# Substitutions in an antibody against a DUF3168 protein

Our target is a DUF3168 domain-containing protein from Laribacter hongkongensis: MASPEEKLVAAVSPLCAGRLFPDFAPLGTLRPYAIWQQVGGTDVVFVDGDTADQLGVRFQIEVWADTRQQASMLMRQIAATLSAPPVLAESQGGAAARTDDANLRGSMQDFIIWGDA

We start from this antibody Fv, numbered sequentially along each chain: VH: DVQLQESGPSLVKPSQTLSLTCSVTGDSITRYFWSWIRKFPGNRLEYMGYVWLFGITYYNPSLKSRISITRDTSKNQYYLDLNSVTTEDTATYYCANTFKGYWGQGTLVTVSA VL: DIVLTQSPATLSVTPGNSVSLSCRASQSVYIELHWYQQKSHESPRLLIKFASILESGIPSRFSGSGSGTDFTLSINSVETEDFGMYFCQQVYGDDFTFGGGTKLEIK

Backbone model:
């Protein structure tokens, strides 16, 4: 059974050519790349008559790229994939545009992913 | 279901360019990234490179001066060009998406005078 | 570049027994490691993705474990169709290197 983190990595890494990192990307990472972080509280749901726990974890995904078009397209693919089986993530609004001091173009969106503890 | 099919010559002379086509059905090549991999005699696998969204590429540094991977999204095909081949390039060539487990059947390319 | 070292190079086993195959990475690859089986004259077949996730259609006697630098593919009660080559591939770095393989053969 897969945790929320495992579901996120398995679904998103193929879209990012493996450039998907927790918290921050290593120095020298080629663009585009994605970062994920847990940004909200963890929801726990007990299944009646069962010792198994389910977790709903809110993740923020950031995509960073050289152009707006790259960032937007990659985030669109991530959102579509996470919203479909097997992940069935709950998207939290649309993607927000970002920029940083290195003139990179970012896109940021939150998702709730459910999985095993 | 997703199918990948390699096509191209089976025999190439030294110093020529090896050119292969991968035809993809069942998924769009605009999604994910799509790779070329080769298997040498003796069971050694080498990842050659990929093409990704907007035509972004990555090439194995050992090949970077000789390799080109391109795509045609209207045909749902992507391509390998390997320049200046030698007999050391004799291998079975696969198109693949290793993150999704999709592989073509492989095509043996022999480089011989 | 990230080097994957598979051991043993050859593993002889009597059907019905269990085996473990090792893949060791020269630096951490987190969980970004795939396991493949390749039989003669066939394309590689994905068994385990992301260290531990069993690919759809693969028998449950296959399992994967590990993270970071040390990874294991386990085959519980080996069957005759399981004989062949086994490769690991790291998908964390940009070079996506393969291990040298382990040959699983009948004892």

Every structure and outcome here is a computed prediction, and none comes from an experiment.

## Heavy-chain Y32F/W52H

Heavy-chain Tyr32, in CDR-H1, rests on target Pro14 and Leu15. Trp52, in CDR-H2, hydrogen-bonds to the target's Leu15 backbone and contacts Leu15, Cys16, Ala17, Arg19, Pro32 and Leu74. This variant is far less likely to bind, by the model. No reliable pose emerges. Histidine may be too small and polar here, though both substitutions are suspects.

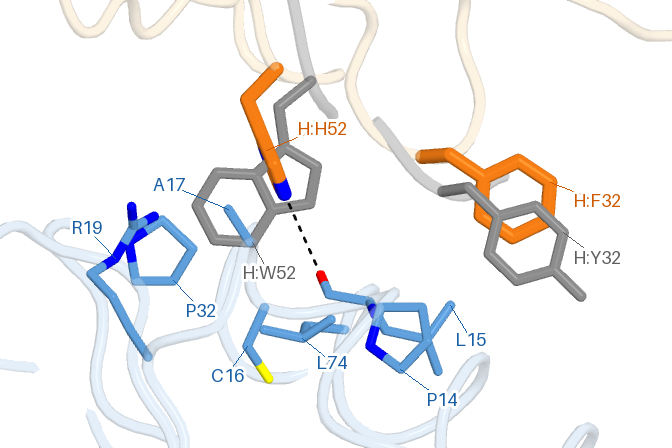
Heavy-chain Y32F/W52H near target Pro14, Leu15 and Arg19, with old side chains gray, new ones orange and target residues blue. The close-ups each come from a single predicted structure, whose polar contacts are dashed; some don't hold up in repeat predictions, and the text doesn't count them.

## Heavy-chain Y58V

Tyr58, in CDR-H2, only grazes target Leu30. Valine is expected to hurt. It actually packs more closely against Leu30, so the contacts leave the loss unexplained.

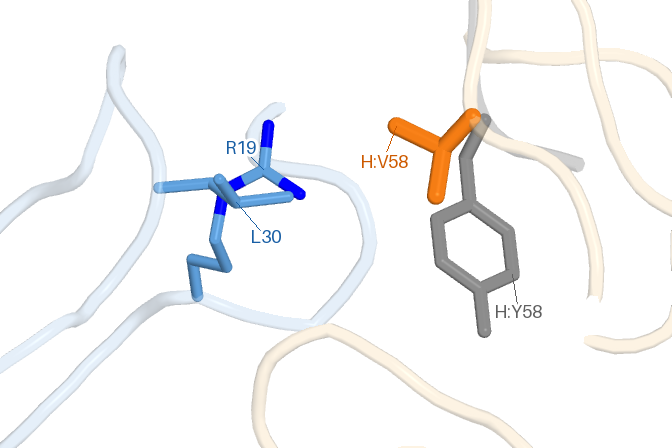
Heavy-chain Y58V beside target Arg19 and Leu30.

## Heavy-chain F99N

Phe99, in CDR-H3, covers target Ser13, Pro14 and Gly18. With asparagine, the modelled interface deteriorates sharply, leaving no dependable pose. A small amide probably cannot replace a nonpolar face against the proline ring.

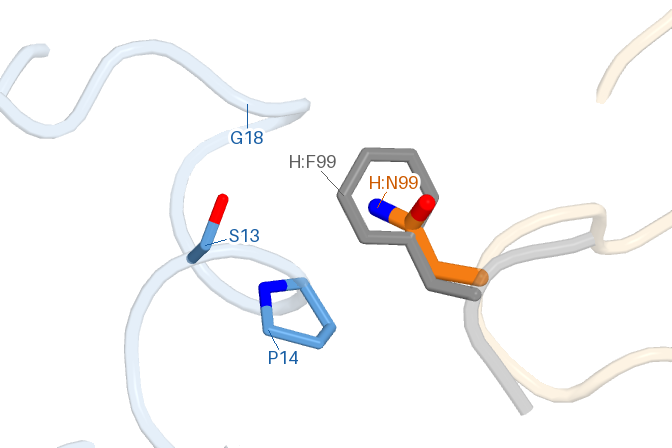
Heavy-chain F99N with target Ser13, Pro14 and Gly18.

## Heavy-chain F33A/I56T and light-chain S52K

Heavy-chain Phe33 contacts target Pro14 and Ala17, and Ile56 contacts target Pro32. Light-chain Ser52, in CDR-L2, hardly reaches target Glu6. The calculation favors this variant, which becomes the parent sequence.

Ala33 keeps the Ala17 contact, heavy-chain Phe99 gains one, and Thr56 sits loosely. Lys52 forms a salt bridge with Glu6. Charge pairing or relieved crowding could each explain the gain.

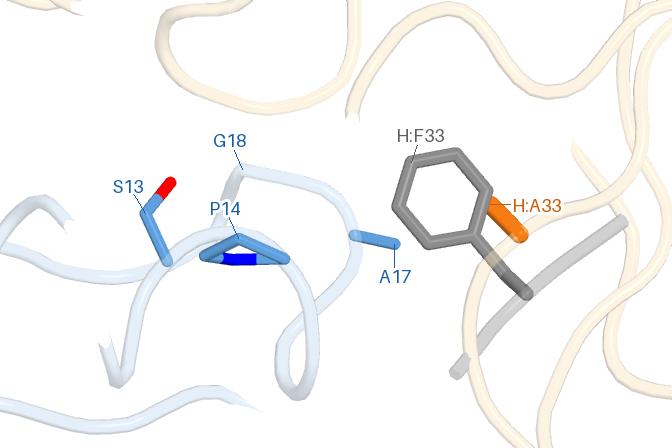
Heavy-chain F33A near target Pro14 and Ala17.

## Heavy-chain Y32V/F54L

Tyr32 lies against target Pro14 and Leu15, while Phe54, in CDR-H2, lies along the target helix bearing Gln69, Gln70 and Met73. Predicted binding hardly moves, and the parent sequence stays. Val32 retains only Leu15, but Leu54 keeps all three partners and neighboring Leu53 joins in, perhaps compensating.

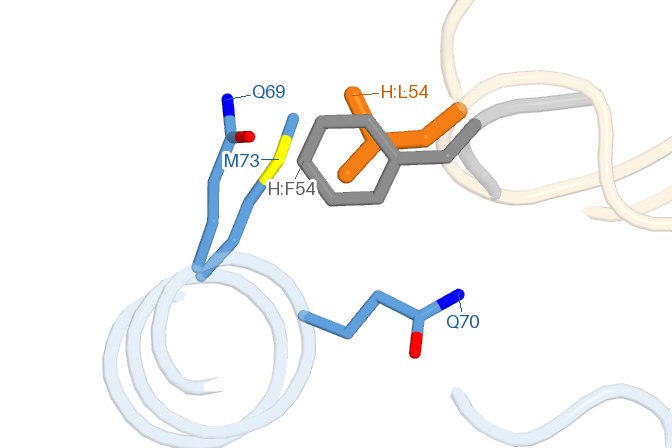
Heavy-chain F54L against target Gln69, Gln70 and Met73.

## Heavy-chain T56N/F99Y and light-chain V91W

Heavy-chain Thr56 skims target Pro32 and nearby residues, and Phe99 contacts target Ser13, Pro14, Ala17 and Gly18. Light-chain Val91, in CDR-L3, brushes target Ser13 and Gly18. The result is a poorer predicted binder.

Tyr99 keeps only Pro14, and neither Asn56 nor Trp91 makes close contact. The added bulk may crowd the surface around Gly18.

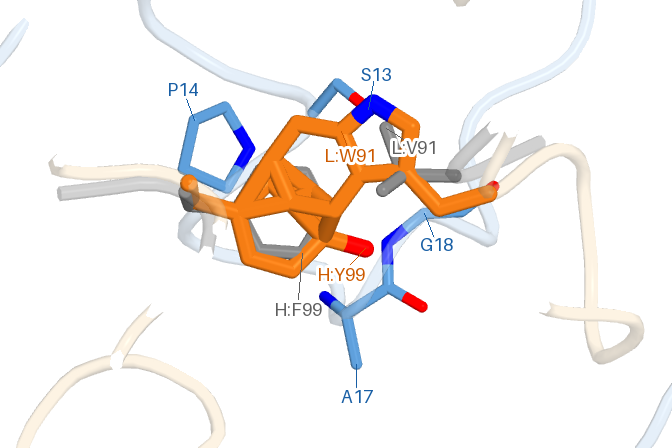
Heavy-chain F99Y and light-chain V91W near target Pro14, Ala17 and Gly18.

## Heavy-chain R31K

Arg31, in CDR-H1, makes glancing contact with target Gln77. The calculation is indifferent to lysine, so we keep arginine. Lys31 leans on target Leu15, and the two long, positive side chains seem interchangeable here.

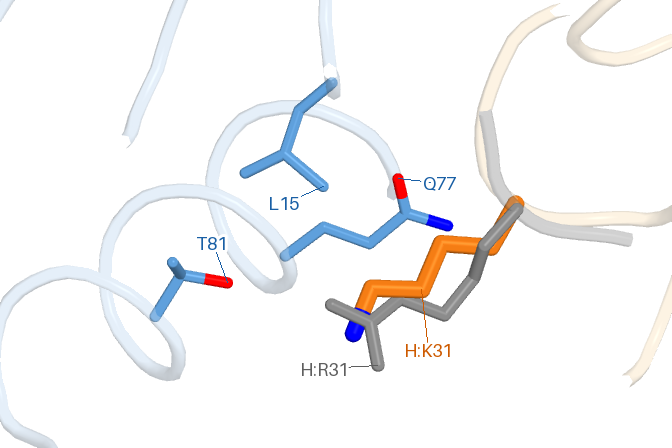
Heavy-chain R31K near target Leu15, Gln77 and Thr81.

## Light-chain D94N

Asp94, in CDR-L3, sits against target Arg19 and Leu30. The modelled interface improves, and we carry this substitution forward.

Asn94 hydrogen-bonds to the backbone of target Gly28 and Leu30 and contacts Thr29 and Leu30. Light-chain Tyr30 also gains target Trp36. An amide can donate hydrogen bonds as well as accept them, which plausibly suits this loop better than a carboxylate.

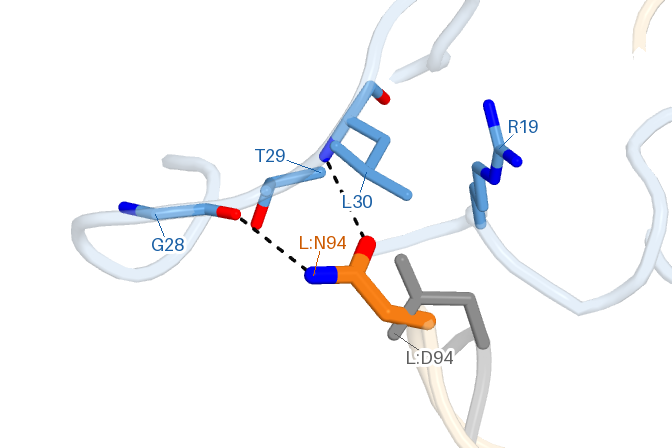
Light-chain D94N with target Arg19, Gly28, Thr29 and Leu30.

## Heavy-chain F54I

We return to Phe54, on target Gln69, Gln70 and Met73. Isoleucine is expected to make little difference and is not adopted. It keeps the same partners, suggesting that this site needs no aromatic ring.

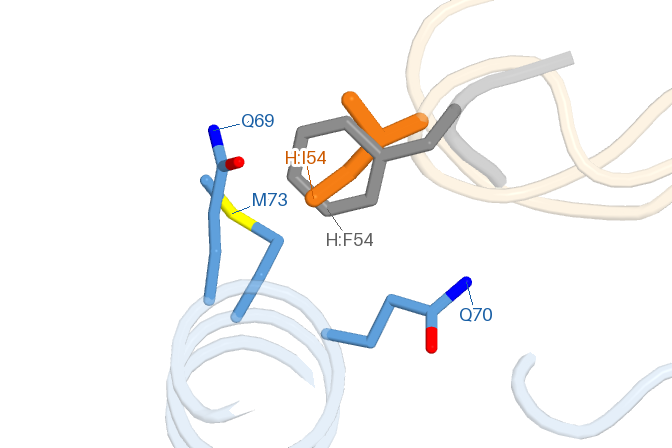
Heavy-chain F54I against target Gln69, Gln70 and Met73.

## Heavy-chain T30Y/A33Y and light-chain Y30N

In CDR-H1, Thr30 grazes target Gln77 and Ala33 contacts target Ala17. Light-chain Tyr30, in CDR-L1, rests on target Trp36. The calculation strongly disfavors the combination and finds no convincing pose. Two new rings may crowd CDR-H1, or the lost Trp36 contact may matter; we cannot separate these effects.

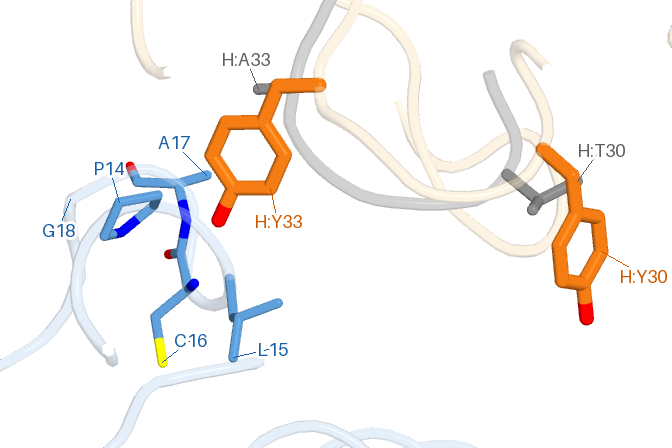
Heavy-chain T30Y/A33Y, laid onto the parent's pose, near target Pro14, Leu15 and Ala17.

## Heavy-chain T56I and light-chain E32S

Heavy-chain Thr56 just reaches target Arg31 and Gln70. Light-chain Glu32, in CDR-L1, contacts target Val9 and hydrogen-bonds to Ser13. This pair is expected to help, giving us a new parent sequence.

Ile56 restores the original packing on target Pro32, while Ser32 gives up the hydrogen bond. Renewed nonpolar contact may be responsible, or the removal of a charge that is costly to bury.

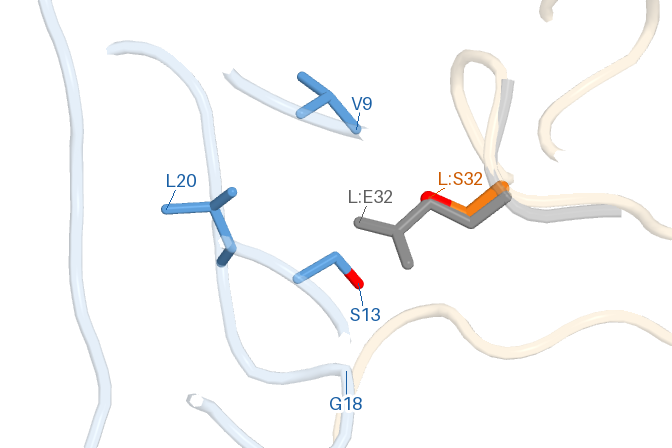
Light-chain E32S near target Val9 and Ser13.

## Light-chain Y30R/V91T/N94D

Tyr30 now contacts target Val9 and Trp36, Val91 skims target Ser13 and Gly18, and Asn94 holds the target's Gly28–Leu30 loop. We get a much poorer predicted binder, without a trustworthy pose. Aspartate reverses an earlier gain, and arginine may fit badly on a nonpolar patch, but no substitution is isolated.

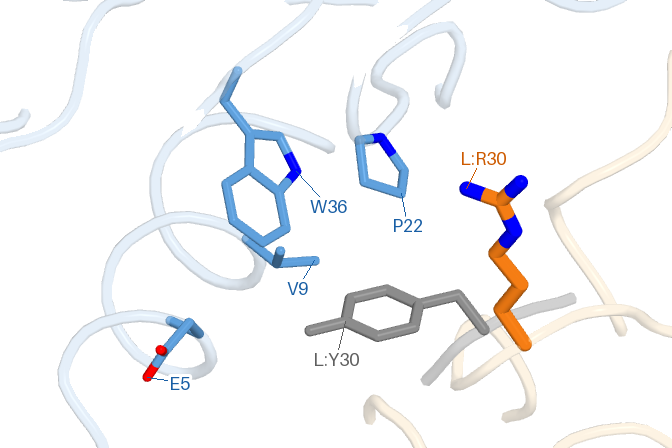
Light-chain Y30R, laid onto the parent's pose, near target Val9, Pro22 and Trp36.

## Heavy-chain W52Q and light-chain G93V/F96I

Heavy-chain Trp52 fills its site beside target Leu15. In CDR-L3, Gly93 shares a backbone hydrogen bond with target Gly18, and Phe96 covers target Ala17 and Gly18. By the model, binding becomes far less likely.

Gln52 offers only a hydrogen bond to target Arg19, Val93 loses the backbone bond, and Ile96 scarcely reaches Ala17. All three probably loosen the grip on the same loop.

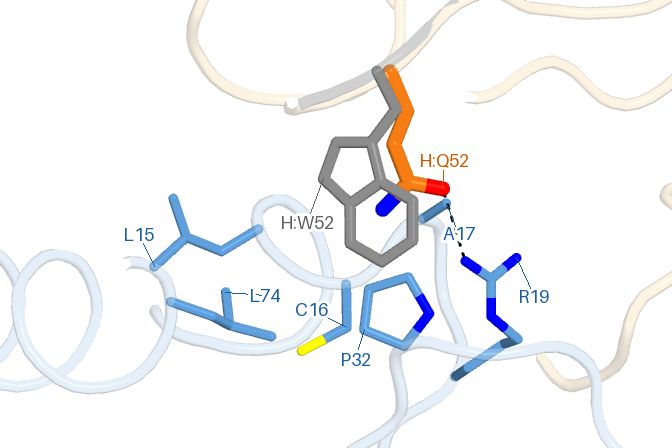
Heavy-chain W52Q near target Leu15, Ala17, Arg19 and Pro32.

## Heavy-chain F54S/F99L and light-chain F50Y

Heavy-chain Phe54 contacts target Gln69, Gln70 and Met73, and Phe99 contacts target Pro14, Ala17 and Gly18. Light-chain Phe50, in CDR-L2, spans target Val9, Ala10, Ser13 and Pro14. The prediction is essentially unchanged, as is our parent sequence.

Ser54 loses close contact, but heavy-chain Leu53 picks up target Met73 and Leu74. Leu99 keeps Pro14 and Ala17, and Tyr50 adds a hydrogen bond to Ser13. Gains and losses may cancel.

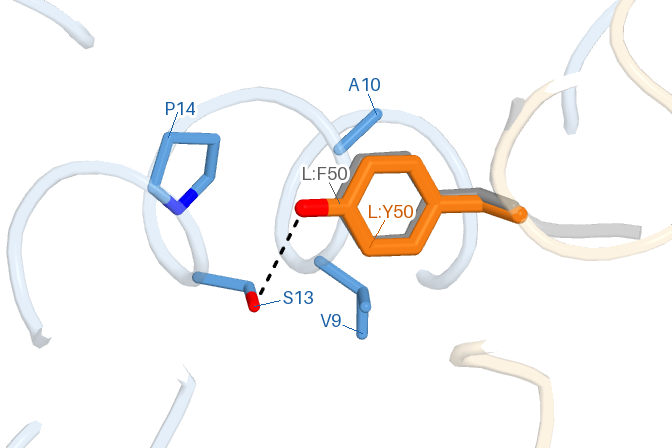
Light-chain F50Y along target Val9, Ala10, Ser13 and Pro14.

## Light-chain V91T/N94D/F96H

Val91 brushes target Ser13 and Gly18, Asn94 bonds to the target's Gly28 and Leu30 backbone, and Phe96 covers target Ala17 and Gly18. This variant is an equally good predicted binder and is not taken forward.

Thr91 remains peripheral. Asp94 forms a salt bridge with target Arg19 and retains a Leu30 bond, while His96 hydrogen-bonds to the Ala17 backbone. Since V91T/N94D is tolerated here, suspicion for the earlier collapse shifts toward Y30R, although His96 could be compensating.

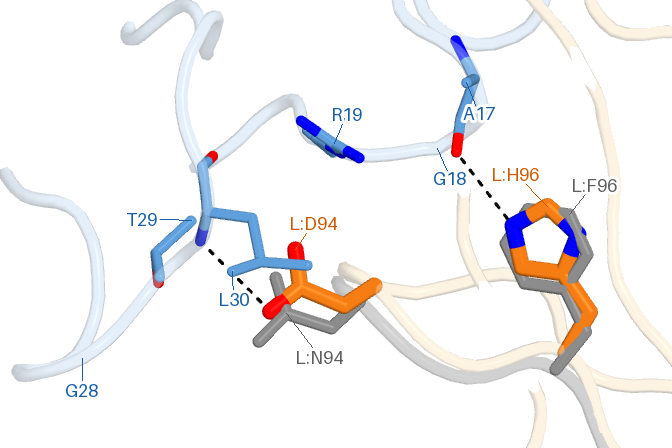
Light-chain N94D/F96H near target Ala17, Arg19 and Leu30.

## Heavy-chain Y32F/I56V and light-chain F50Y

Heavy-chain Tyr32 contacts target Pro14 and Leu15, Ile56 contacts target Pro32, and light-chain Phe50 lies along the target's Val9–Pro14 stretch. The modelled interface neither improves nor deteriorates appreciably, so the parent sequence stands.

All three keep their partners, and Tyr50 again bonds to target Ser13. Tolerance of Y32F here points toward W52H as the trouble in our first variant.

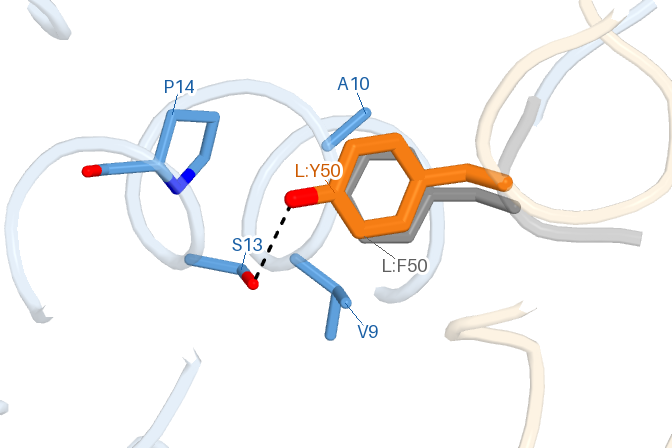
Light-chain F50Y beside target Val9, Ala10, Ser13 and Pro14.

## Light-chain I31R

Ile31, in CDR-L1, nestles against target Glu6 and Val9. Arginine is disfavored by the calculation. It makes a salt bridge with target Glu5 but gives up isoleucine's packing, and light-chain Tyr30, Phe50 and Lys52 each lose some contact. An exposed charge pair apparently cannot repay that loss.

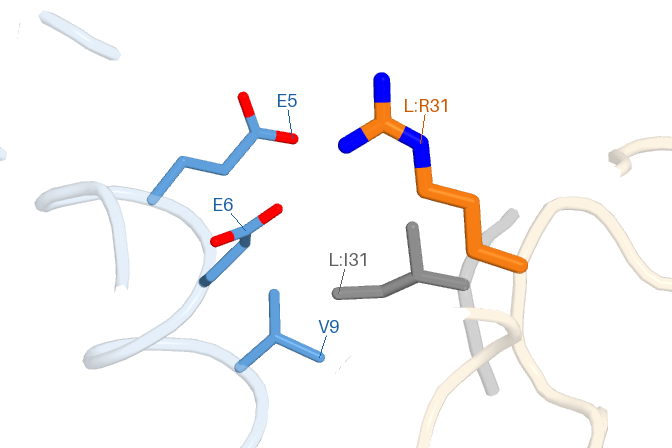
Light-chain I31R near target Glu5, Glu6 and Val9.

## Heavy-chain W52Y

Trp52 bonds to the target's Leu15 backbone and contacts Leu15, Cys16, Ala17, Arg19, Pro32 and Leu74. With tyrosine, binding is about as likely, by the model, and tryptophan stays. Tyr52 loses Arg19 and Leu74 but preserves the hydrogen bond and the remaining packing. A large aromatic donor seems to be what counts.

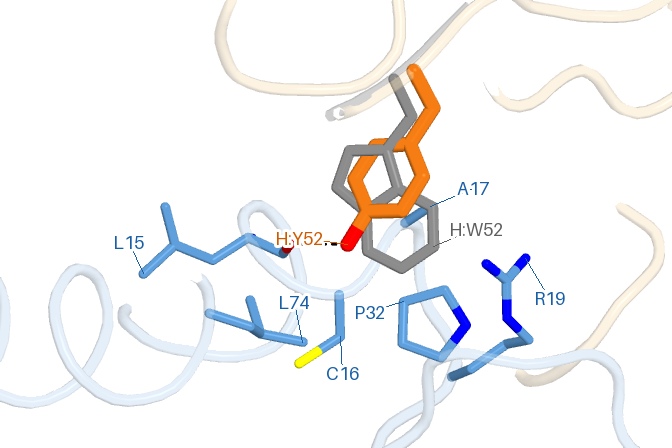
Heavy-chain W52Y near target Leu15, Cys16, Ala17 and Pro32.

## What the predictions favor

The best design carries heavy-chain F33A and light-chain E32S/S52K/D94N, with heavy-chain Ile56 restored. It is a far better predicted binder than the start, with a confidently modelled interface: VH: DVQLQESGPSLVKPSQTLSLTCSVTGDSITRYAWSWIRKFPGNRLEYMGYVWLFGITYYNPSLKSRISITRDTSKNQYYLDLNSVTTEDTATYYCANTFKGYWGQGTLVTVSA VL: DIVLTQSPATLSVTPGNSVSLSCRASQSVYISLHWYQQKSHESPRLLIKFAKILESGIPSRFSGSGSGTDFTLSINSVETEDFGMYFCQQVYGNDFTFGGGTKLEIK

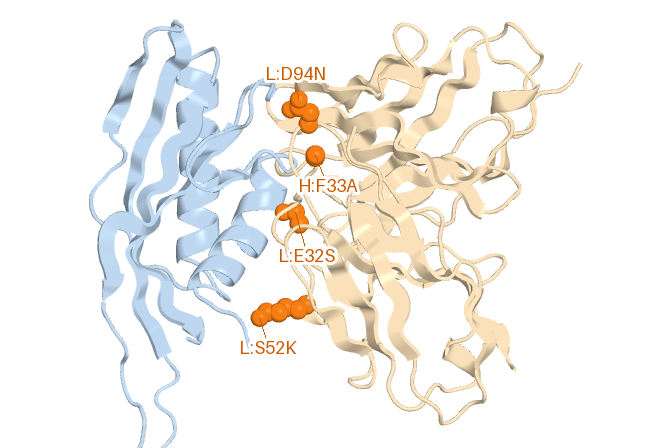
The final complex, with the target pale blue, the binder pale orange and side chains that differ from the start as orange spheres.

The predictions favor a close grip on the target's Pro14–Arg19 stretch. On the heavy chain, that means tryptophan or tyrosine at 52 and phenylalanine at 99, where leucine also passes in combination. Alanine at 33 and isoleucine at 56 each arrive with gains, though neither is tested alone. Tyr58 is worth keeping, while position 54 is forgiving.

On the light chain, the model prefers asparagine at 94, facing the target's Gly28–Leu30 backbone, and nonpolar packing from Tyr30, Ile31 and an aromatic at 50 around target Val9. Gly93 supplies a backbone bond to target Gly18. Ser32 and Lys52, the latter paired with target Glu6, belong to favored combinations.

The calculations argue against small polar residues at heavy-chain 52 or 99, against added bulk near target Ala17 and Gly18, and against trading snug light-chain packing for an exposed charge.